# Side-chain swaps in a nanobody designed against a molybdopterin synthase sulfur carrier subunit

The starting design was a 124-residue nanobody (VHH) set against the strands and neighbouring loops of the molybdopterin synthase sulfur carrier subunit from Thermoplasmata. Every structure and binding outcome described here came from computation rather than experiment. Residues are numbered sequentially along each chain, without an antibody numbering scheme.

Target sequence: MKVKLRFYSAHREIVGTREMEIEIEEKATIKDVMRKLIERYPGLRELENSTLYSLNHKYAKGDEELKDGDELAIFPPVEGG

Starting design: EVQLVESGGGLVQPGGSLRLSCAASGRISNVYQMGWYRQAPGKGRELVAGINAVGEPIGYADSVKGRFTISRDNAKNTLYLQMNSLRPEDTAVYYCAFLILEEEDDDWEPKNYWGQGTLVTVSS

Backbone model:
């Protein structure tokens, strides 16, 4: 199944693009996708634990299963001063 | 436009308590993270406590663990920081921040909003 990824700020800089489409296995979760991204883009590893997710424009914790045609935004948290 | 206003700061003796509030107004939707930060004189701004969109605390600075509690109103748009057992080193300007995902030009952008700050002074 196919999902659309969108990247912001530090995640966008590391991946090198604003968005991409990726094929994933059935019942893959958001965190499964993030682990695959880290394999391809190792710089994301340091951001993993602080990464925020938006699934179809709604807050997602990361345990949610993805469906065909989903849109997933991936971005960093609020930074201090 | 989202506006954040902190309140509840003031002068308190060591060992005292204060409760800070952060009221948000304007177009409040898609809040992803909220937090309290502080900046002491001559120092950088540091994270004090964070909370996610479903009301789960995501972390506390080591210096405040066990003394401070972050929470939010279930009606949303109001963030709290309960500060107990206050110490002189807690003296700082306290700021709240919201991270909101907003639609701009047929795209969605994360935005950080900050309040103006409320002063907390812990002194005899």

In the binder's CDR1, Y32 lay against target S54, K58, Y59 and F75, while Q33 met target L52 and P77 and hydrogen-bonded to the backbone of V78. CDR2 covered target Y59 and formed a salt bridge with K61. CDR3 spread over target Y8, H57, F75 and V78, with its D107 pairing with target R6 and R18. Framework residues Y37, R45 and W114 received the target's C-terminal tail, V78 to G81.

Each variant was made from the best design so far, called the parent sequence.

## E109V and N112D

After E109V and N112D in CDR3, the binder was predicted to hold the target more loosely than the parent sequence did. E109 had rested on target Y8 and N112 on target V78. The variant could not be placed reliably, so its contacts offered no explanation, and both swaps were dropped.

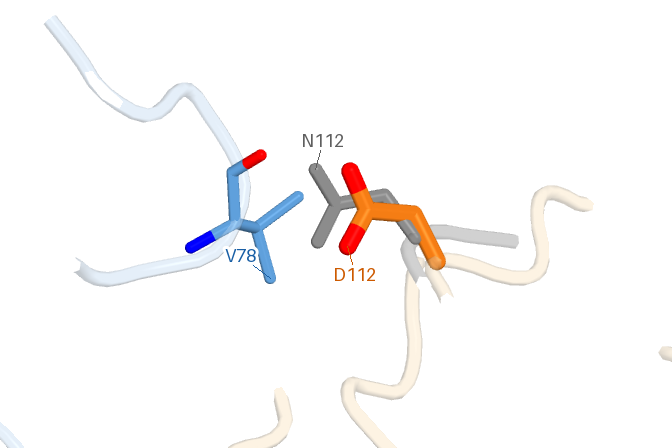
N112D beside target V78, with the old side chain in gray, the new one in orange and the target in blue. Dashes in these pictures mark polar contacts in a single prediction; the discussion ignores those that don't recur across predictions.

## N112D

According to the model, N112D alone likely diminished binding. Aspartate lay against target V78 just as asparagine had. Because the two are similar in size, the probable cost was a negative charge beside a hydrophobic side chain, where it would be poorly solvated. N112 was retained.

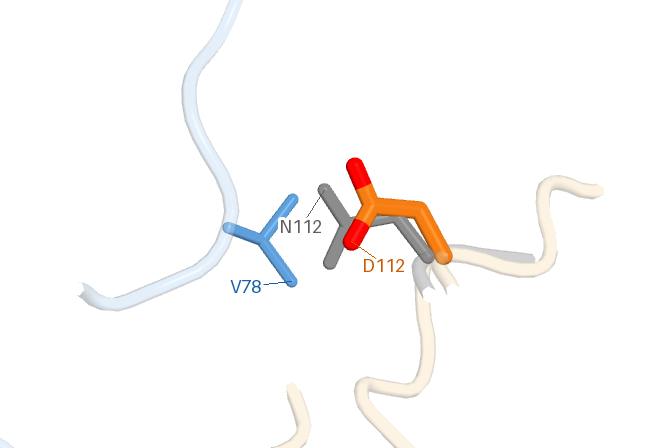
N112D beside target V78.

## I58T

Judged against the parent sequence, the I58T variant's predicted hold was neither firmer nor looser. Neither isoleucine nor the smaller, polar threonine made lasting contact with the target from this CDR2 position, which probably explained the indifference. The swap was not kept.

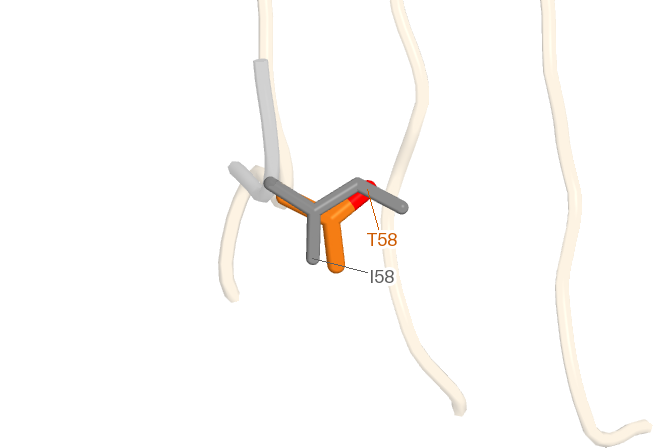
I58T, with no target residue near enough to be drawn.

## L101F

Once L101F was made in CDR3, the binder was expected to grip the target more tightly than the parent sequence did. Leucine had only grazed target S54, whereas phenylalanine settled against target Y8, S54, H57, A73 and F75. The larger, flat ring apparently filled an underused patch of the strand surface bordered by aromatic side chains. This variant became the parent sequence.

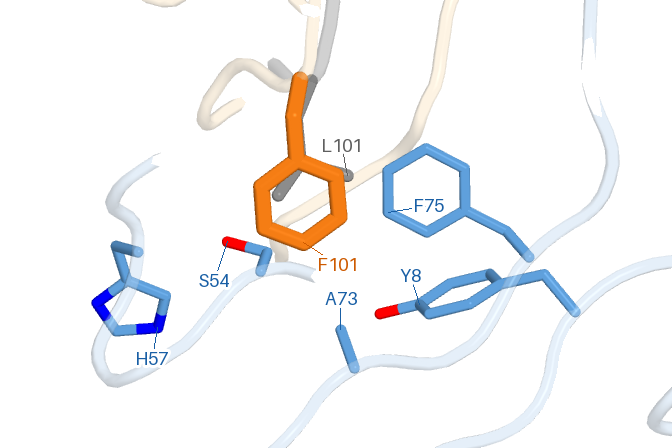
L101F among target Y8, S54, H57, A73 and F75.

## Y32F and V54L

With Y32F in CDR1 and V54L in CDR2, the modelled binder held the target more firmly. Tyrosine's hydrogen bonds to target S54 and the backbone of Y59 disappeared, but the ring stayed against target S54, K58, Y59 and F75. Binder L54 leaned on target Y59 as valine had.

A buried hydroxyl must repay the cost of leaving water, and this one may not have done so. Alternatively, leucine may have covered target Y59 better. The two effects could not be separated, and both swaps were carried forward.

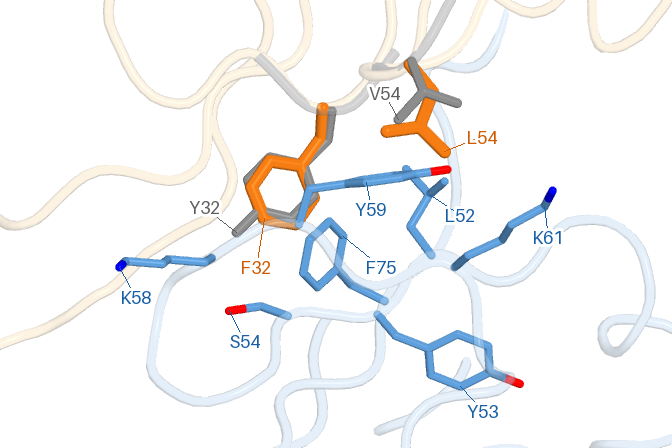
Y32F and V54L with target L52, Y53, S54, K58, Y59, K61 and F75.

## V31I

The binder with V31I matched the parent sequence in predicted binding. This CDR1 position had no persistent target contact before or after the swap, so the added carbon presumably had nothing to cover. Valine stayed.

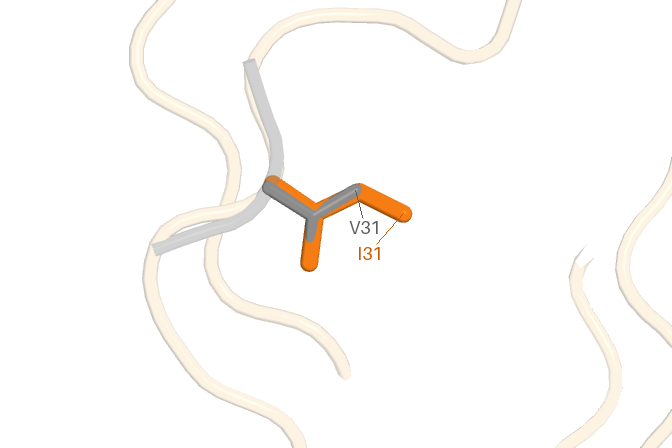
V31I, with no target residue close enough to show.

## F32Q and F101L

After F32Q and F101L, the binder was predicted to hold the target far more loosely than the parent sequence did. Q32 kept target Y59 and F75 but lost S54 and K58, while L101 retained only target H57 from the phenylalanine's broad footprint. Undoing the earlier gain at position 101 probably contributed, although the share due to the flexible, polar glutamine was unknown. Both rings were retained.

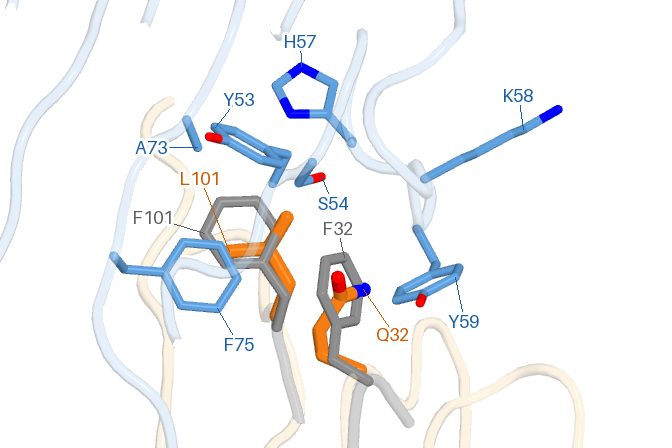
F32Q and F101L with target Y53, S54, H57, K58, Y59, A73 and F75.

## E109Q and P110S

The model indicated that E109Q and P110S, both in CDR3, likely diminished binding greatly. Both original residues had pressed on target Y8. Q109 merely brushed it, and S110 kept only proline's other partner, target F75. A new contact between binder F32 and target Y53 did not make up the difference. Poorer coverage of Y8, perhaps with a floppier loop once proline was gone, was a plausible cause. The pair was discarded.

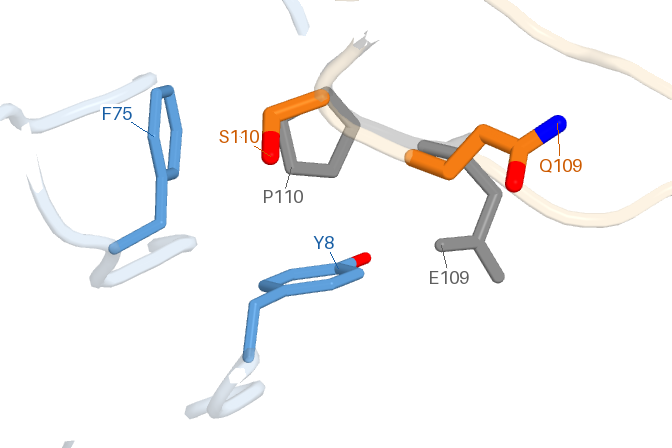
P110S and E109Q beside target Y8 and F75.

## F32I and A53G

Compared with the parent sequence, the variant carrying F32I and A53G had a much looser computed hold. I32 touched target L52, Y59 and F75 but no longer reached S54 or K58. In CDR2, glycine scarcely met target Y59, where alanine had rested, and binder L99 also lost target L52. A branched chain may have been a poor substitute for a flat ring, and glycine may have loosened its loop. Neither swap was kept.

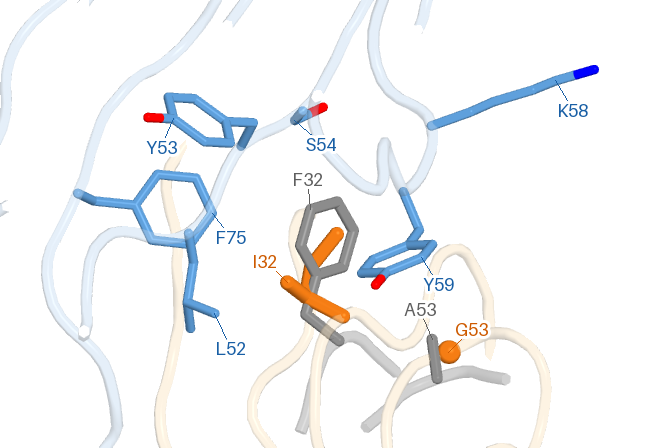
F32I and A53G with target L52, Y53, S54, K58, Y59 and F75.

## I28V

Once I28V was made, the binder was expected to grip about as tightly as the parent sequence did. Neither residue engaged the target consistently from this part of CDR1, so shortening the side chain apparently cost nothing. The parent sequence was unchanged.

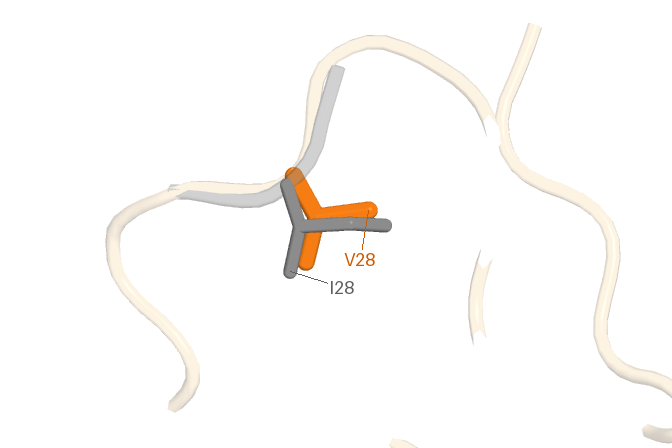
I28V, with no target residue within drawing distance.

## A53I and N112L

With A53I and N112L, the modelled binder held the target much less firmly. I53 still met target Y59, and L112 still met target V78. Elsewhere, however, binder L99 came away from target L52 and P77, and binder E109 from target Y8. Added bulk at one or both sites may have shifted the binder enough to disturb CDR3 packing. Both swaps were rejected.

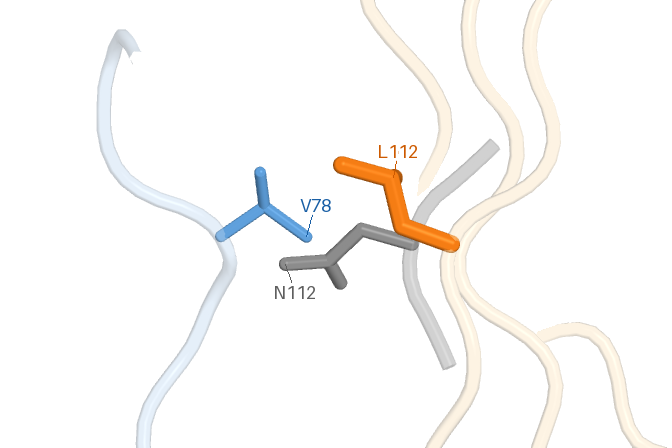
N112L beside target V78.

## L54D and N112A

The binder with L54D and N112A was predicted to outbind the parent sequence. Leucine had lain against target Y59, whereas D54 only skimmed Y59 and K61. A112 preserved the contact with target V78. Binder F32 gained target Y53, and binder L99 lost target L52.

Alanine may have offered V78 a compact, nonpolar partner, and aspartate may have benefited from the positive charge of K61, but neither swap was tested alone. Both entered the parent sequence.

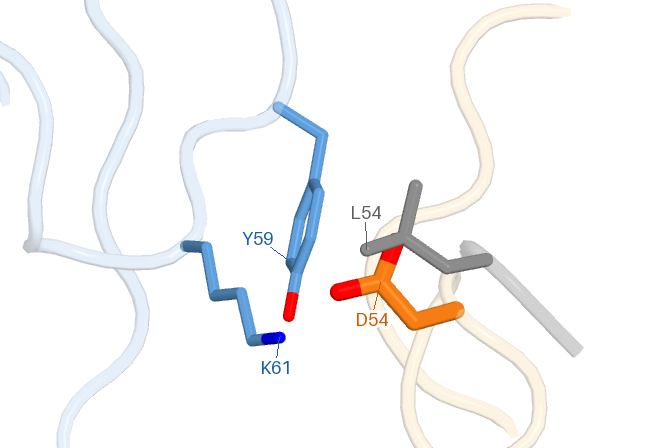
L54D near target Y59 and K61.

## A112L

After A112L, the binder was predicted to hold the target far more loosely than the parent sequence did. Leucine still touched target V78, but binder W114 lost its contact with that residue, and binder F32 lost target Y53. This single swap suggested that room beside V78 was limited, with a larger side chain crowding out neighbouring contacts. That reading also fitted the earlier variant containing L112. Alanine was kept.

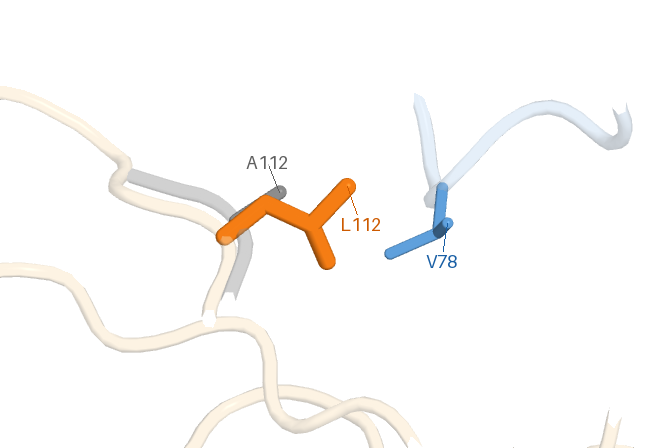
A112L beside target V78.

## Q33D

By the model's account, Q33D in CDR1 likely weakened binding severely. Glutamine had lain along target L52 and P77 and hydrogen-bonded to the backbone of V78. No dependable arrangement emerged for the variant, leaving its contacts unknown. Aspartate is shorter, charged and lacks a side-chain hydrogen-bond donor, any of which could have suited this largely nonpolar site poorly. Q33 remained.

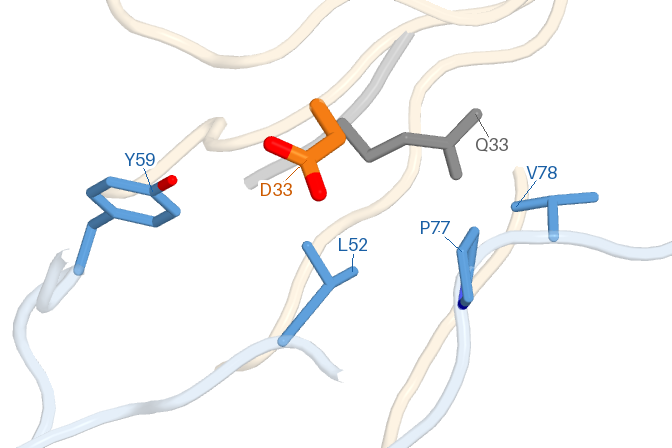
Q33D, with the variant laid onto the earlier design's pose, near target L52, Y59, P77 and V78.

## I58L

Set against the parent sequence, the I58L variant's computed hold was neither firmer nor looser. In this background I58 rested on target P77, whereas leucine only grazed target L52. Together with the earlier threonine result, this suggested a peripheral position whose contact mattered little. The swap was not adopted.

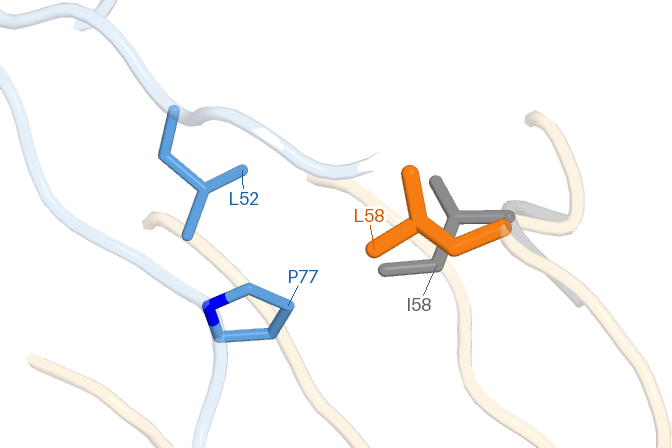
I58L near target L52 and P77.

## L99S and E109V

Once L99S and E109V were made in CDR3, the binder was expected to grip far more loosely than the parent sequence did. L99 had nestled against target F75, P77 and V78, and E109 against target Y8. The variant's placement was too uncertain to read contacts from. Serine would plausibly cover that hydrophobic patch poorly, but E109V had also appeared in an earlier unfavorable pair, so neither could be blamed alone. Both were dropped.

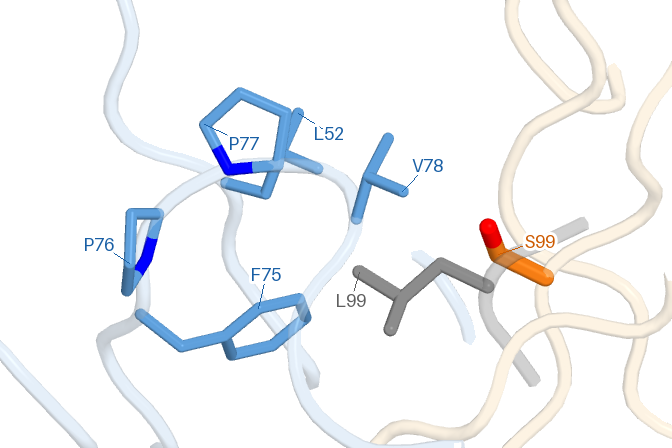
L99S with target L52, F75, P76, P77 and V78.

## F32Y and W108F

With F32Y and W108F, the modelled binder held the target much less firmly. Y32 regained its hydrogen bond to target S54 but gave up L52 and Y53. In CDR3, W108 had covered target H57 and made a backbone hydrogen bond to Y8, whereas F108 hardly reached Y8.

The changes spread further. Binder N30 and F101 lost their contacts with target H57, and binder D107 lost its salt bridge to target R6. New contacts from binder D54 to target Y59 and from binder E103 to target H57 did not compensate. The pair seemed to have rearranged the interface around H57, and it was not carried forward.

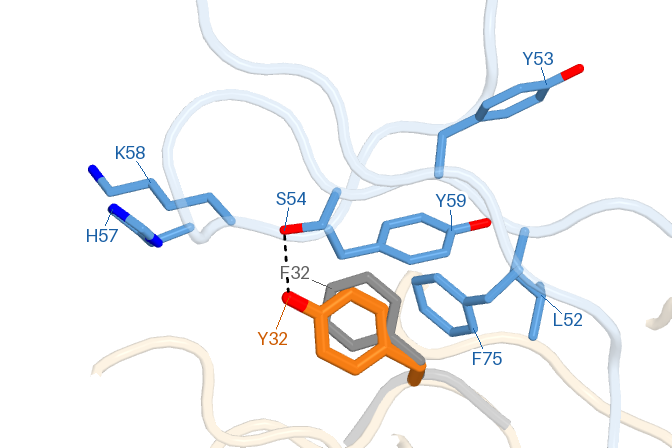
F32Y with target L52, Y53, S54, H57, K58, Y59 and F75.

## Y32F, V54D, L101F and N112A together

The best design overall carried Y32F, V54D (by way of leucine), L101F and N112A. It was predicted to bind far better than the starting design, and its interface was modelled with confidence.

Final design: EVQLVESGGGLVQPGGSLRLSCAASGRISNVFQMGWYRQAPGKGRELVAGINADGEPIGYADSVKGRFTISRDNAKNTLYLQMNSLRPEDTAVYYCAFLIFEEEDDDWEPKAYWGQGTLVTVSS

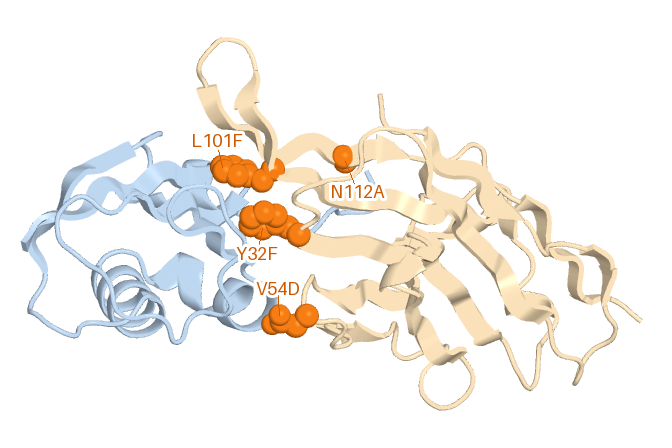
The whole final complex, with the target in pale blue, the binder in pale orange and the side chains that differ from the start as orange spheres.

## What the predictions favored

The predictions favored aromatic coverage of the target's strand surface around S54 and F75. The clearest case was phenylalanine at binder position 101, which also reached target Y8, H57 and A73. Phenylalanine appeared to suit binder position 32 as well, although it was only ever changed alongside another residue.

Near the target's tail, the model preferred glutamine to aspartate at binder position 33 and a small, uncharged side chain at 112, where aspartate and leucine each reduced predicted binding. Paired swaps gave less direct support for keeping the binder's small A53, hydrophobic L99 and the W108, E109 and P110 segment against target Y8 and H57. The best design also retained the salt bridges from binder E56 and D107 and the framework contacts with the tail, though those residues were never varied.

The swaps tried at binder positions 28, 31 and 58 made little predicted difference. The changes to avoid were negative charge beside target P77 and V78, extra bulk where a small residue already fitted, and the loss of rings or hydrophobic side chains covering target Y8, Y59 and F75.